Substitutions in a nanobody against a bacterial stress protein

The target was a stress protein from Pseudomonadota, possibly a single domain of it. The site was a mostly helical surface that mixed hydrophobic, polar and charged side chains. Every structure and every effect on binding described here was computed, and none was measured.

Target sequence: MLQHYVFIKYQDHTPADHIDTFIEKMQALKDRIEEIKTLHIGRDELKEARSWDLILDMQFASIEDLRRYQVHPEHQAIMAFNDPHVADVGAIDFGQ

Starting nanobody sequence: EVQLVESGGGLVQAGGSLRLSCVASGIDADLYYAAWYRQPPGNERDWVATILGDIIGYADSVKGRFTVSRDNAKNTLYLQMNSLEPEDTATYYCWDRFRRIWGQGTLVTVSS

Predicted starting complex, target first:
């Protein structure tokens, strides 16, 4: 299993509706992209200077499956929706 | 810093072909995770295709007509566009996804 974590920081003034819609779109992907084995999405509650805004916690069977997910048209459409509001992204990938 | 410059746009008749280029310059420029987007007149940018390493994905609207390739020696990403249709008219942008950098865009106009 490959563990895939993505941390997202949004630009100031990003509407709350945008983030809610992004979460809904990502959760719907779980049912459409078989390579996604697990998906959990967390919203930061502490809102400290060091905090990110959102975490995607995902598992894939392999790096190859992660790459297939990454280039998948439905994932790319969600990235096109989300990317204009993103200030920063962090990621960690490792095997379990 | 990395910069992206697109070229190869122009006016073409429906059914024709164009090849777009995106040249990345700067330290460690490689276009390993990159994409083509397009912005039709008066509309938002739409995803066209993505390359990640050797894996390529296409939007349904261009699959079979457009081909992405990369020349690592030249740090250049290509978009070969065949069987062009008027709805392919747009400004085409190169996007470096790791570095989150856009190119300036190149205009493609497909006349009927």
């Amino acid at each position: 299993m490959l563990q895939h974590y993505v941390f997202i920081k949004y630009q100031d003034h990003t509407p709350a509706d945008h983030i809610d819609t992004f979460i809904e779109k990502m959760q719907a992907l779980k049912d459409r992209i078989e390579e996604i084995k697990t998906l959990h999405i967390g919203r930061d509650e502490l809102k400290e200077a060091r905090s990110w805004d959102l975490i995607l916690d995902m598992q894939f069977a392999s790096i190859e499956d992660l790459r297939r997910y990454q280039v998948h048209p439905e994932h790319q459409a969600i990235m096109a929706f989300n990317d204009p509001h993103v200030a920063d992204v962090g990621a960690i990938d490792f095997g379990q | 810093e990395v910069q992206l410059v697109e070229s190869g746009g122009g006016l073409v008749q429906a059914g024709g072909s164009l090849r777009l280029s995106c040249v990345a310059s700067g330290i460690d420029a490689d276009l390993y995770y990159a994409a083509w987007y397009r912005q039709p007149p008066g509309n938002e940018r739409d995803w066209v295709a993505t390359i990640l390493g050797d894996i390529i994905g296409y939007a349904d609207s261009v699959k079979g007509r457009f081909t992405v390739s990369r020349d690592n020696a030249k740090n250049t990403l290509y978009l070969q566009m065949n069987s062009l249709e008027p709805e392919d008219t747009a400004t085409y942008y190169c996007w470096d996804r790791f570095r989150r950098i856009w190119g300036q865009g190149t205009l493609v106009t497909v006349s009927s």

Residues were numbered sequentially along each chain, without an antibody numbering scheme. In the starting model, the binder's framework residue Y37 lay against target A80, and W47 against target P73 and Q76. Binder W47 and T50 both hydrogen-bonded to Q76. In CDR2, L52 and I55 together covered target R67, Q70 and V71, while R97 and R100 of CDR3 formed salt bridges with target D83. Each trial was built on the running best and compared with it.

The first trial, Y58->L in CDR2, left predicted affinity about the same. Both side chains only grazed target P73, so the ring apparently contributed little. The starting design remained the running best.

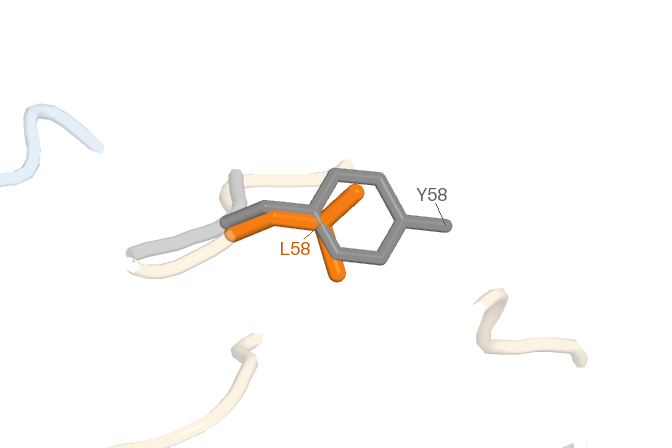
Y58->L, with no target residue near enough to draw; close-ups show the old side chain in gray, the new in orange and target residues in blue. The close-ups each come from a single predicted structure, whose polar contacts are dashed; a bond that most other predictions lack is treated as absent in the text.

With G57->V, also in CDR2, predicted affinity again held steady. Valine packed against target V71, which glycine had hardly reached, and binder Y33 gained contacts with target Q70 and Q76. However, binder I55 lost target R67, so gains and losses may have cancelled. The substitution was not kept.

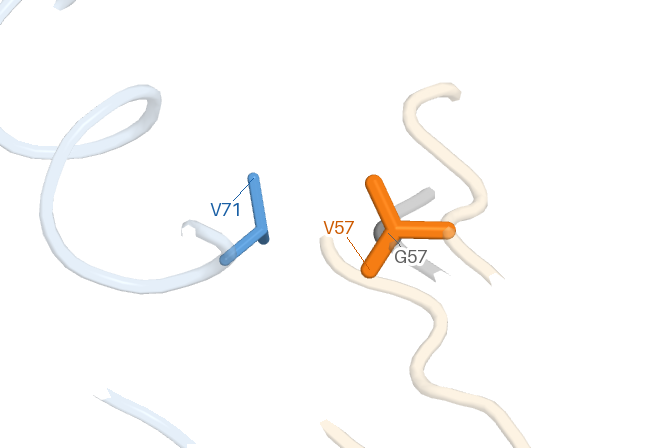
G57->V beside target V71.

Predicted affinity rose with I55->L in CDR2, and this became the running best. Both isomers packed against target R67 and V71, so the list of partners did not explain the gain. Leucine branches farther from the backbone and may have fitted the same surface more comfortably.

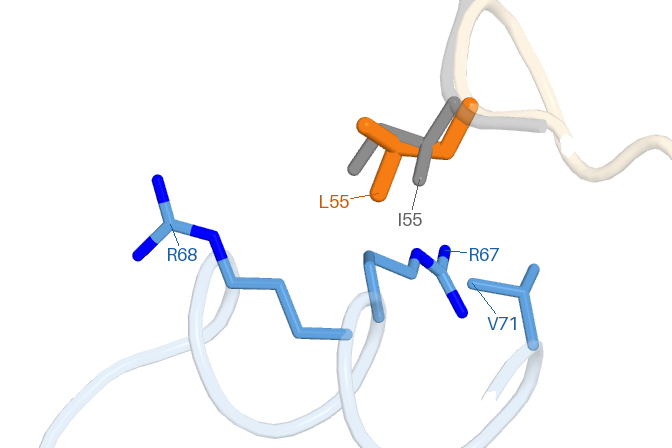
I55->L with target R67, R68 and V71.

The next trial combined A34->V in CDR1 with L52->I in CDR2, and predicted affinity rose sharply. Position 34 made no lasting target contact in either form. Isoleucine at 52 kept target Q70 and V71 but gave up R67, against which binder Y32 now packed. Binder Y33 settled against Q70 and T50 against V71, although R100 lost its salt bridge to D83. The loops may have seated better, but neither substitution could be credited alone. Both were carried forward.

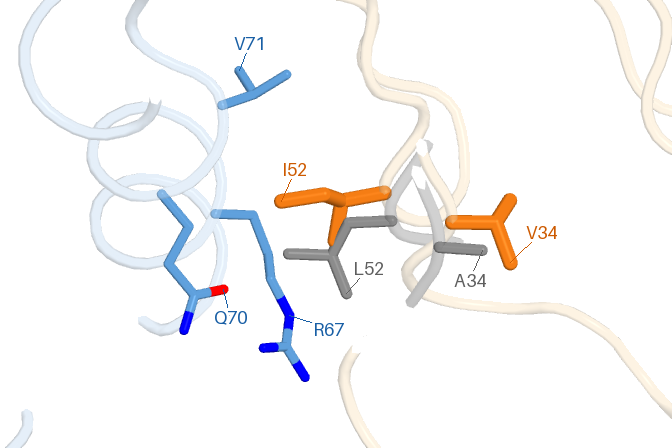
L52->I and A34->V with target R67, Q70 and V71.

G57->S raised predicted affinity and joined the running best. Where glycine had only brushed target V71, serine hydrogen-bonded to its backbone and packed against both V71 and P73, though binder T50 lost its contact with V71. A small hydroxyl-bearing side chain probably suited this spot because it could fill space and also satisfy a backbone polar group.

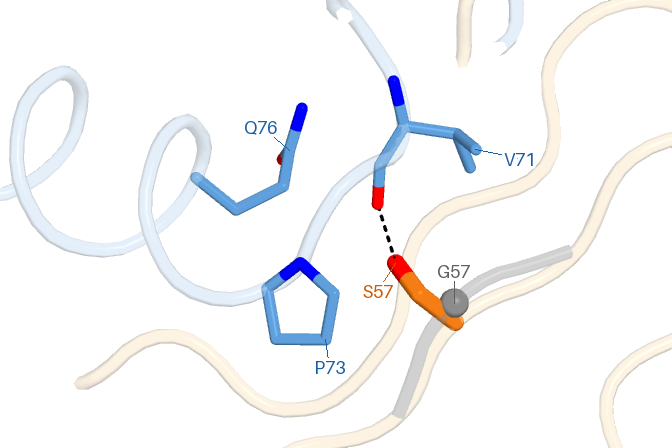
G57->S with target V71, P73 and Q76.

Predicted affinity fell with L55->D, which was rejected. In the running best, leucine lay against target R67, R68 and V71, whereas aspartate reached only V71. A negative charge beside two arginines might look attractive, but no salt bridge formed. Arginine also has a hydrocarbon stem, and covering those stems was probably part of leucine's value.

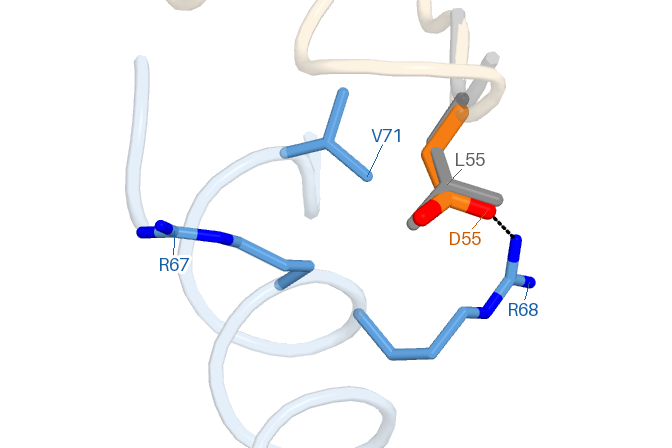
L55->D with target R67, R68 and V71.

Y33->H in CDR1 lowered predicted affinity and was set aside. Tyrosine had packed against target Q70 and hydrogen-bonded to Q76. Histidine retained only a faint contact with Q76, suggesting that its smaller ring could not span the two glutamines.

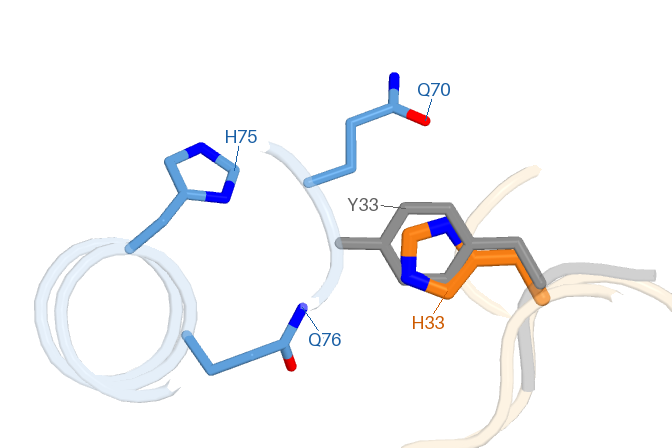
Y33->H with target Q70, H75 and Q76.

After T50->E in CDR2, predicted affinity fell steeply, and the variant was discarded. Threonine had packed against target Q76 and hydrogen-bonded to it. The glutamate variant could not be placed reliably on the target, so its contacts were unknown. A longer, charged side chain may have been hard to accommodate among the residues surrounding Q76.

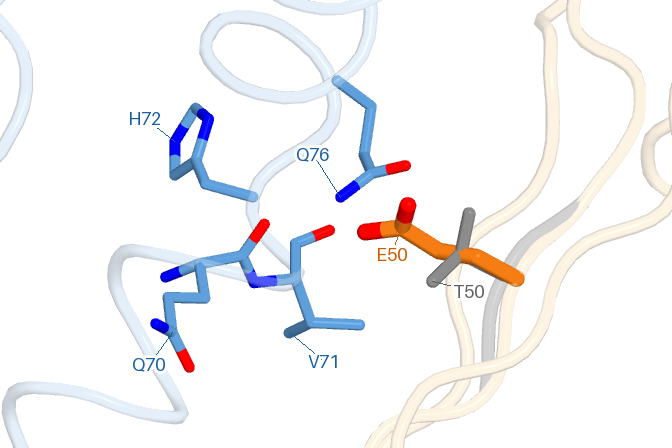
T50->E, with the variant laid onto the earlier design's pose, beside target Q70, V71, H72 and Q76.

W95->I in CDR3 also brought a large fall in predicted affinity and was not retained. Tryptophan had only skimmed target D83, and isoleucine made no stable contact, yet the nanobody docked differently. So small a contact loss did not explain the result. The large ring may have supported the binder's own binding surface.

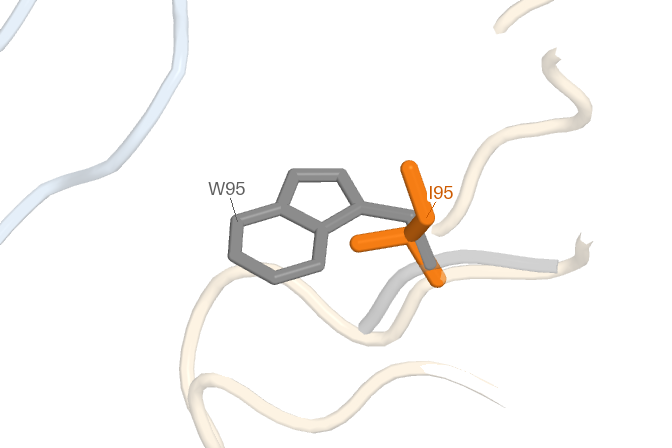
W95->I, with the old binder laid onto the new pose and no target residue near enough to draw.

Predicted affinity dropped sharply when Y32->N and Y33->F were made together in CDR1. Asparagine lost the packing and hydrogen bond that Y32 had made with target R67. Phenylalanine still lay against target Q70 but, lacking a hydroxyl, could not bond to Q76. New contacts from binder T50 to V71 and I52 to R67 evidently did not compensate. Either substitution could have been responsible, and neither was kept.

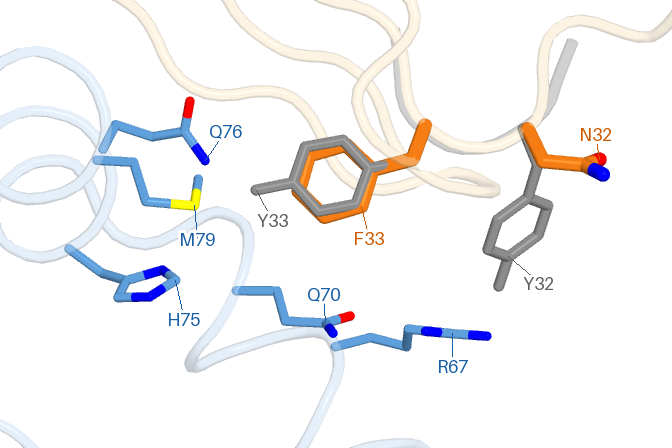
Y32->N and Y33->F with target R67, Q70, H75, Q76 and M79.

Pairing I52->L with S57->V cut predicted affinity greatly. Leucine regained target R67, while valine preserved the packing on V71 and P73 but lost the backbone hydrogen bond. Binder Y32, Y33 and L55 lost packing against target R67, Q70 and R68, respectively, although R100 gained a hydrogen bond to the backbone of target A87. The pattern partly reversed the earlier gains, without showing which substitution mattered more. The running best stayed unchanged.

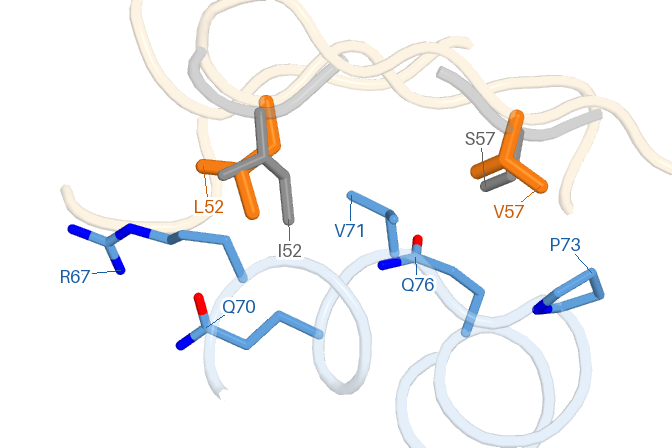
I52->L and S57->V with target R67, Q70, V71, P73 and Q76.

L55->F with F98->M in CDR3 produced a steep fall in predicted affinity. The ring at 55 kept leucine's partners and added target E64, and binder I52 reached R67. Meanwhile, methionine lost F98's marginal contact with R67, binder Y33 lost its packing on Q70, and S57 lost P73. The bulkier ring may have displaced its neighbors, but its effect could not be separated from that of methionine. Both were dropped.

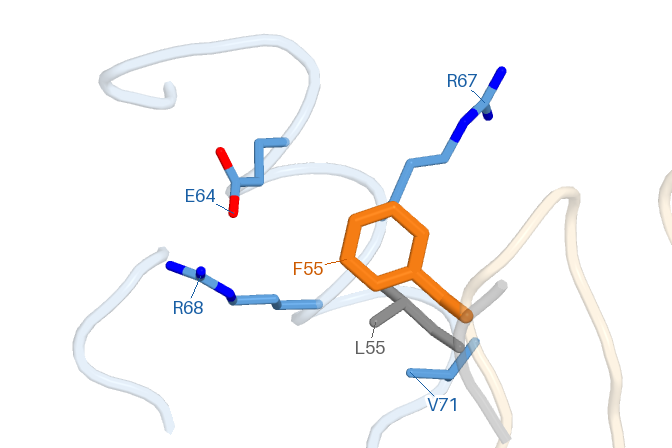
L55->F with target E64, R67, R68 and V71.

The reversion L55->I lowered predicted affinity markedly and was rejected. Isoleucine held target R67 and V71 but missed R68, and binder S57 lost its packing on P73. Together with the earlier exchange in the opposite direction, this suggested that shape mattered here as well as hydrophobicity.

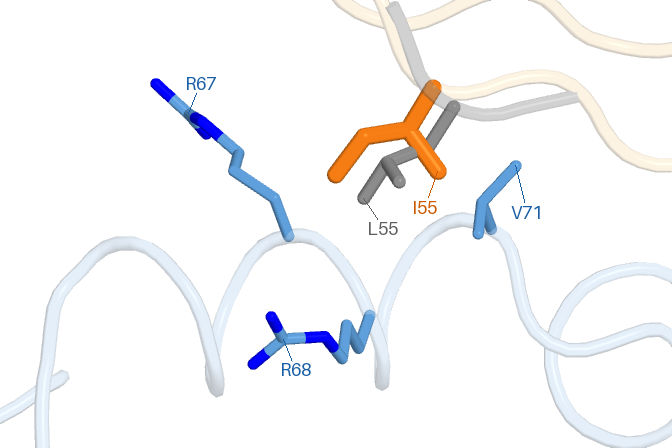
L55->I with target R67, R68 and V71.

For Y33->F with L55->Y, predicted affinity fell a long way, and neither was adopted. Position 33 again lost its hydrogen bond to target Q76. Tyrosine at 55 added target E64 to leucine's partners, and binder I52 picked up R67. Touching more residues was therefore not enough, though the missing hydroxyl and the added bulk were both possible causes.

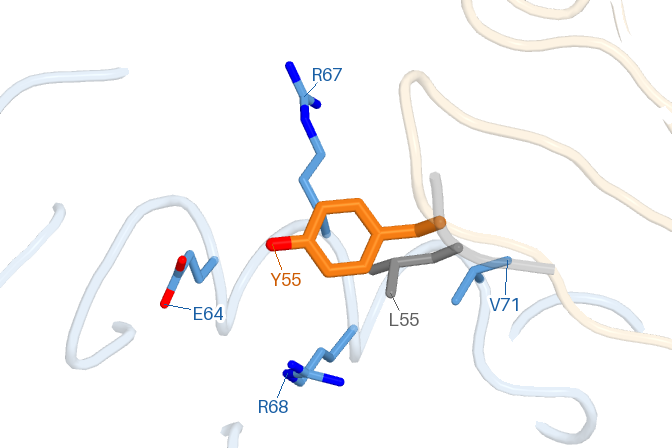
L55->Y with target E64, R67, R68 and V71.

L55->A caused a large fall in predicted affinity and was discarded. Alanine kept target V71 but was too short to reach R67 or R68. Aspartate had lost the same partners at a smaller cost, perhaps because its charge was somewhat favorable near the arginines.

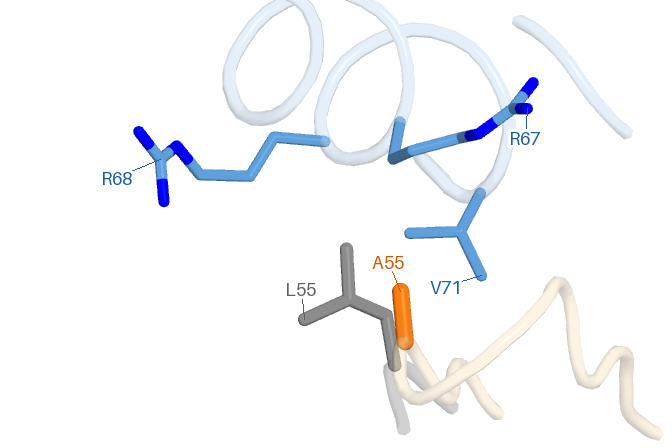
L55->A with target R67, R68 and V71.

With F98->D, predicted affinity fell, and the running best stood. Phenylalanine had made only glancing contact with target R67, and aspartate formed no persistent contact at all. This small difference left the fall largely unexplained, but once again an acid near R67 yielded no salt bridge.

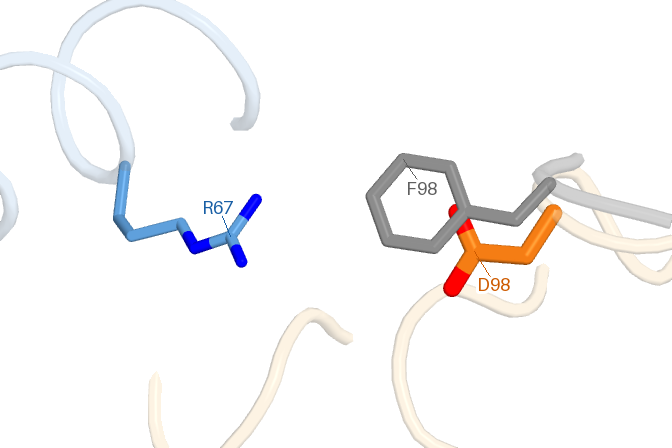
F98->D beside target R67.

The best design overall carried A34->V, L52->I, I55->L and G57->S. Its interface was modelled with confidence, and its predicted affinity was far above that of the start.

Final nanobody sequence: EVQLVESGGGLVQAGGSLRLSCVASGIDADLYYVAWYRQPPGNERDWVATIIGDLISYADSVKGRFTVSRDNAKNTLYLQMNSLEPEDTATYYCWDRFRRIWGQGTLVTVSS

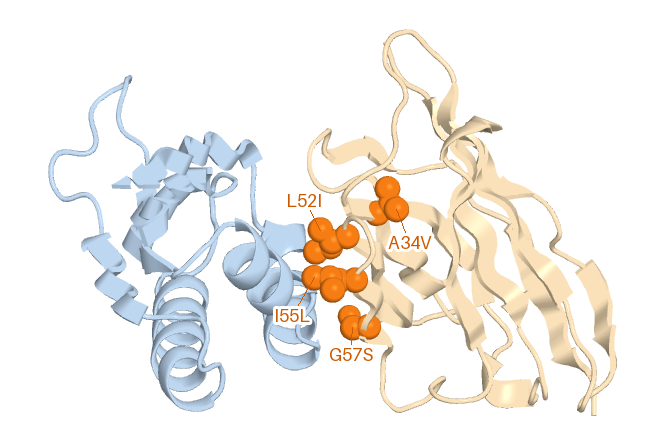
The whole final complex, with the target in pale blue, the binder in pale orange and side chains that differ from the start as orange spheres.

For this target, the predictions favored close-fitting aliphatic side chains over the helical patch of R67, R68, Q70 and V71: leucine at binder position 55, and isoleucine at 52 in the company of V34. They favored a small hydrogen-bonding serine at 57 for the backbone of target V71. Binder Y32 supplied packing and a hydrogen bond to target R67, and Y33 linked Q70 with Q76, which also bonded to binder W47 and T50. Binder Y37 on target A80, R97 on M79 and D83, and R100 on the backbone of V86 completed the interface, although these positions were never varied.

The predictions argued against acids at binder positions 50, 55 and 98, against shortening or rebranching L55, and against replacing Y33 or W95. Aromatics at 55 and the loss of Y32 also fared poorly, though only in paired substitutions. Overall, fit and well-placed hydrogen bonds appeared to count for more than added bulk or a nearby opposite charge.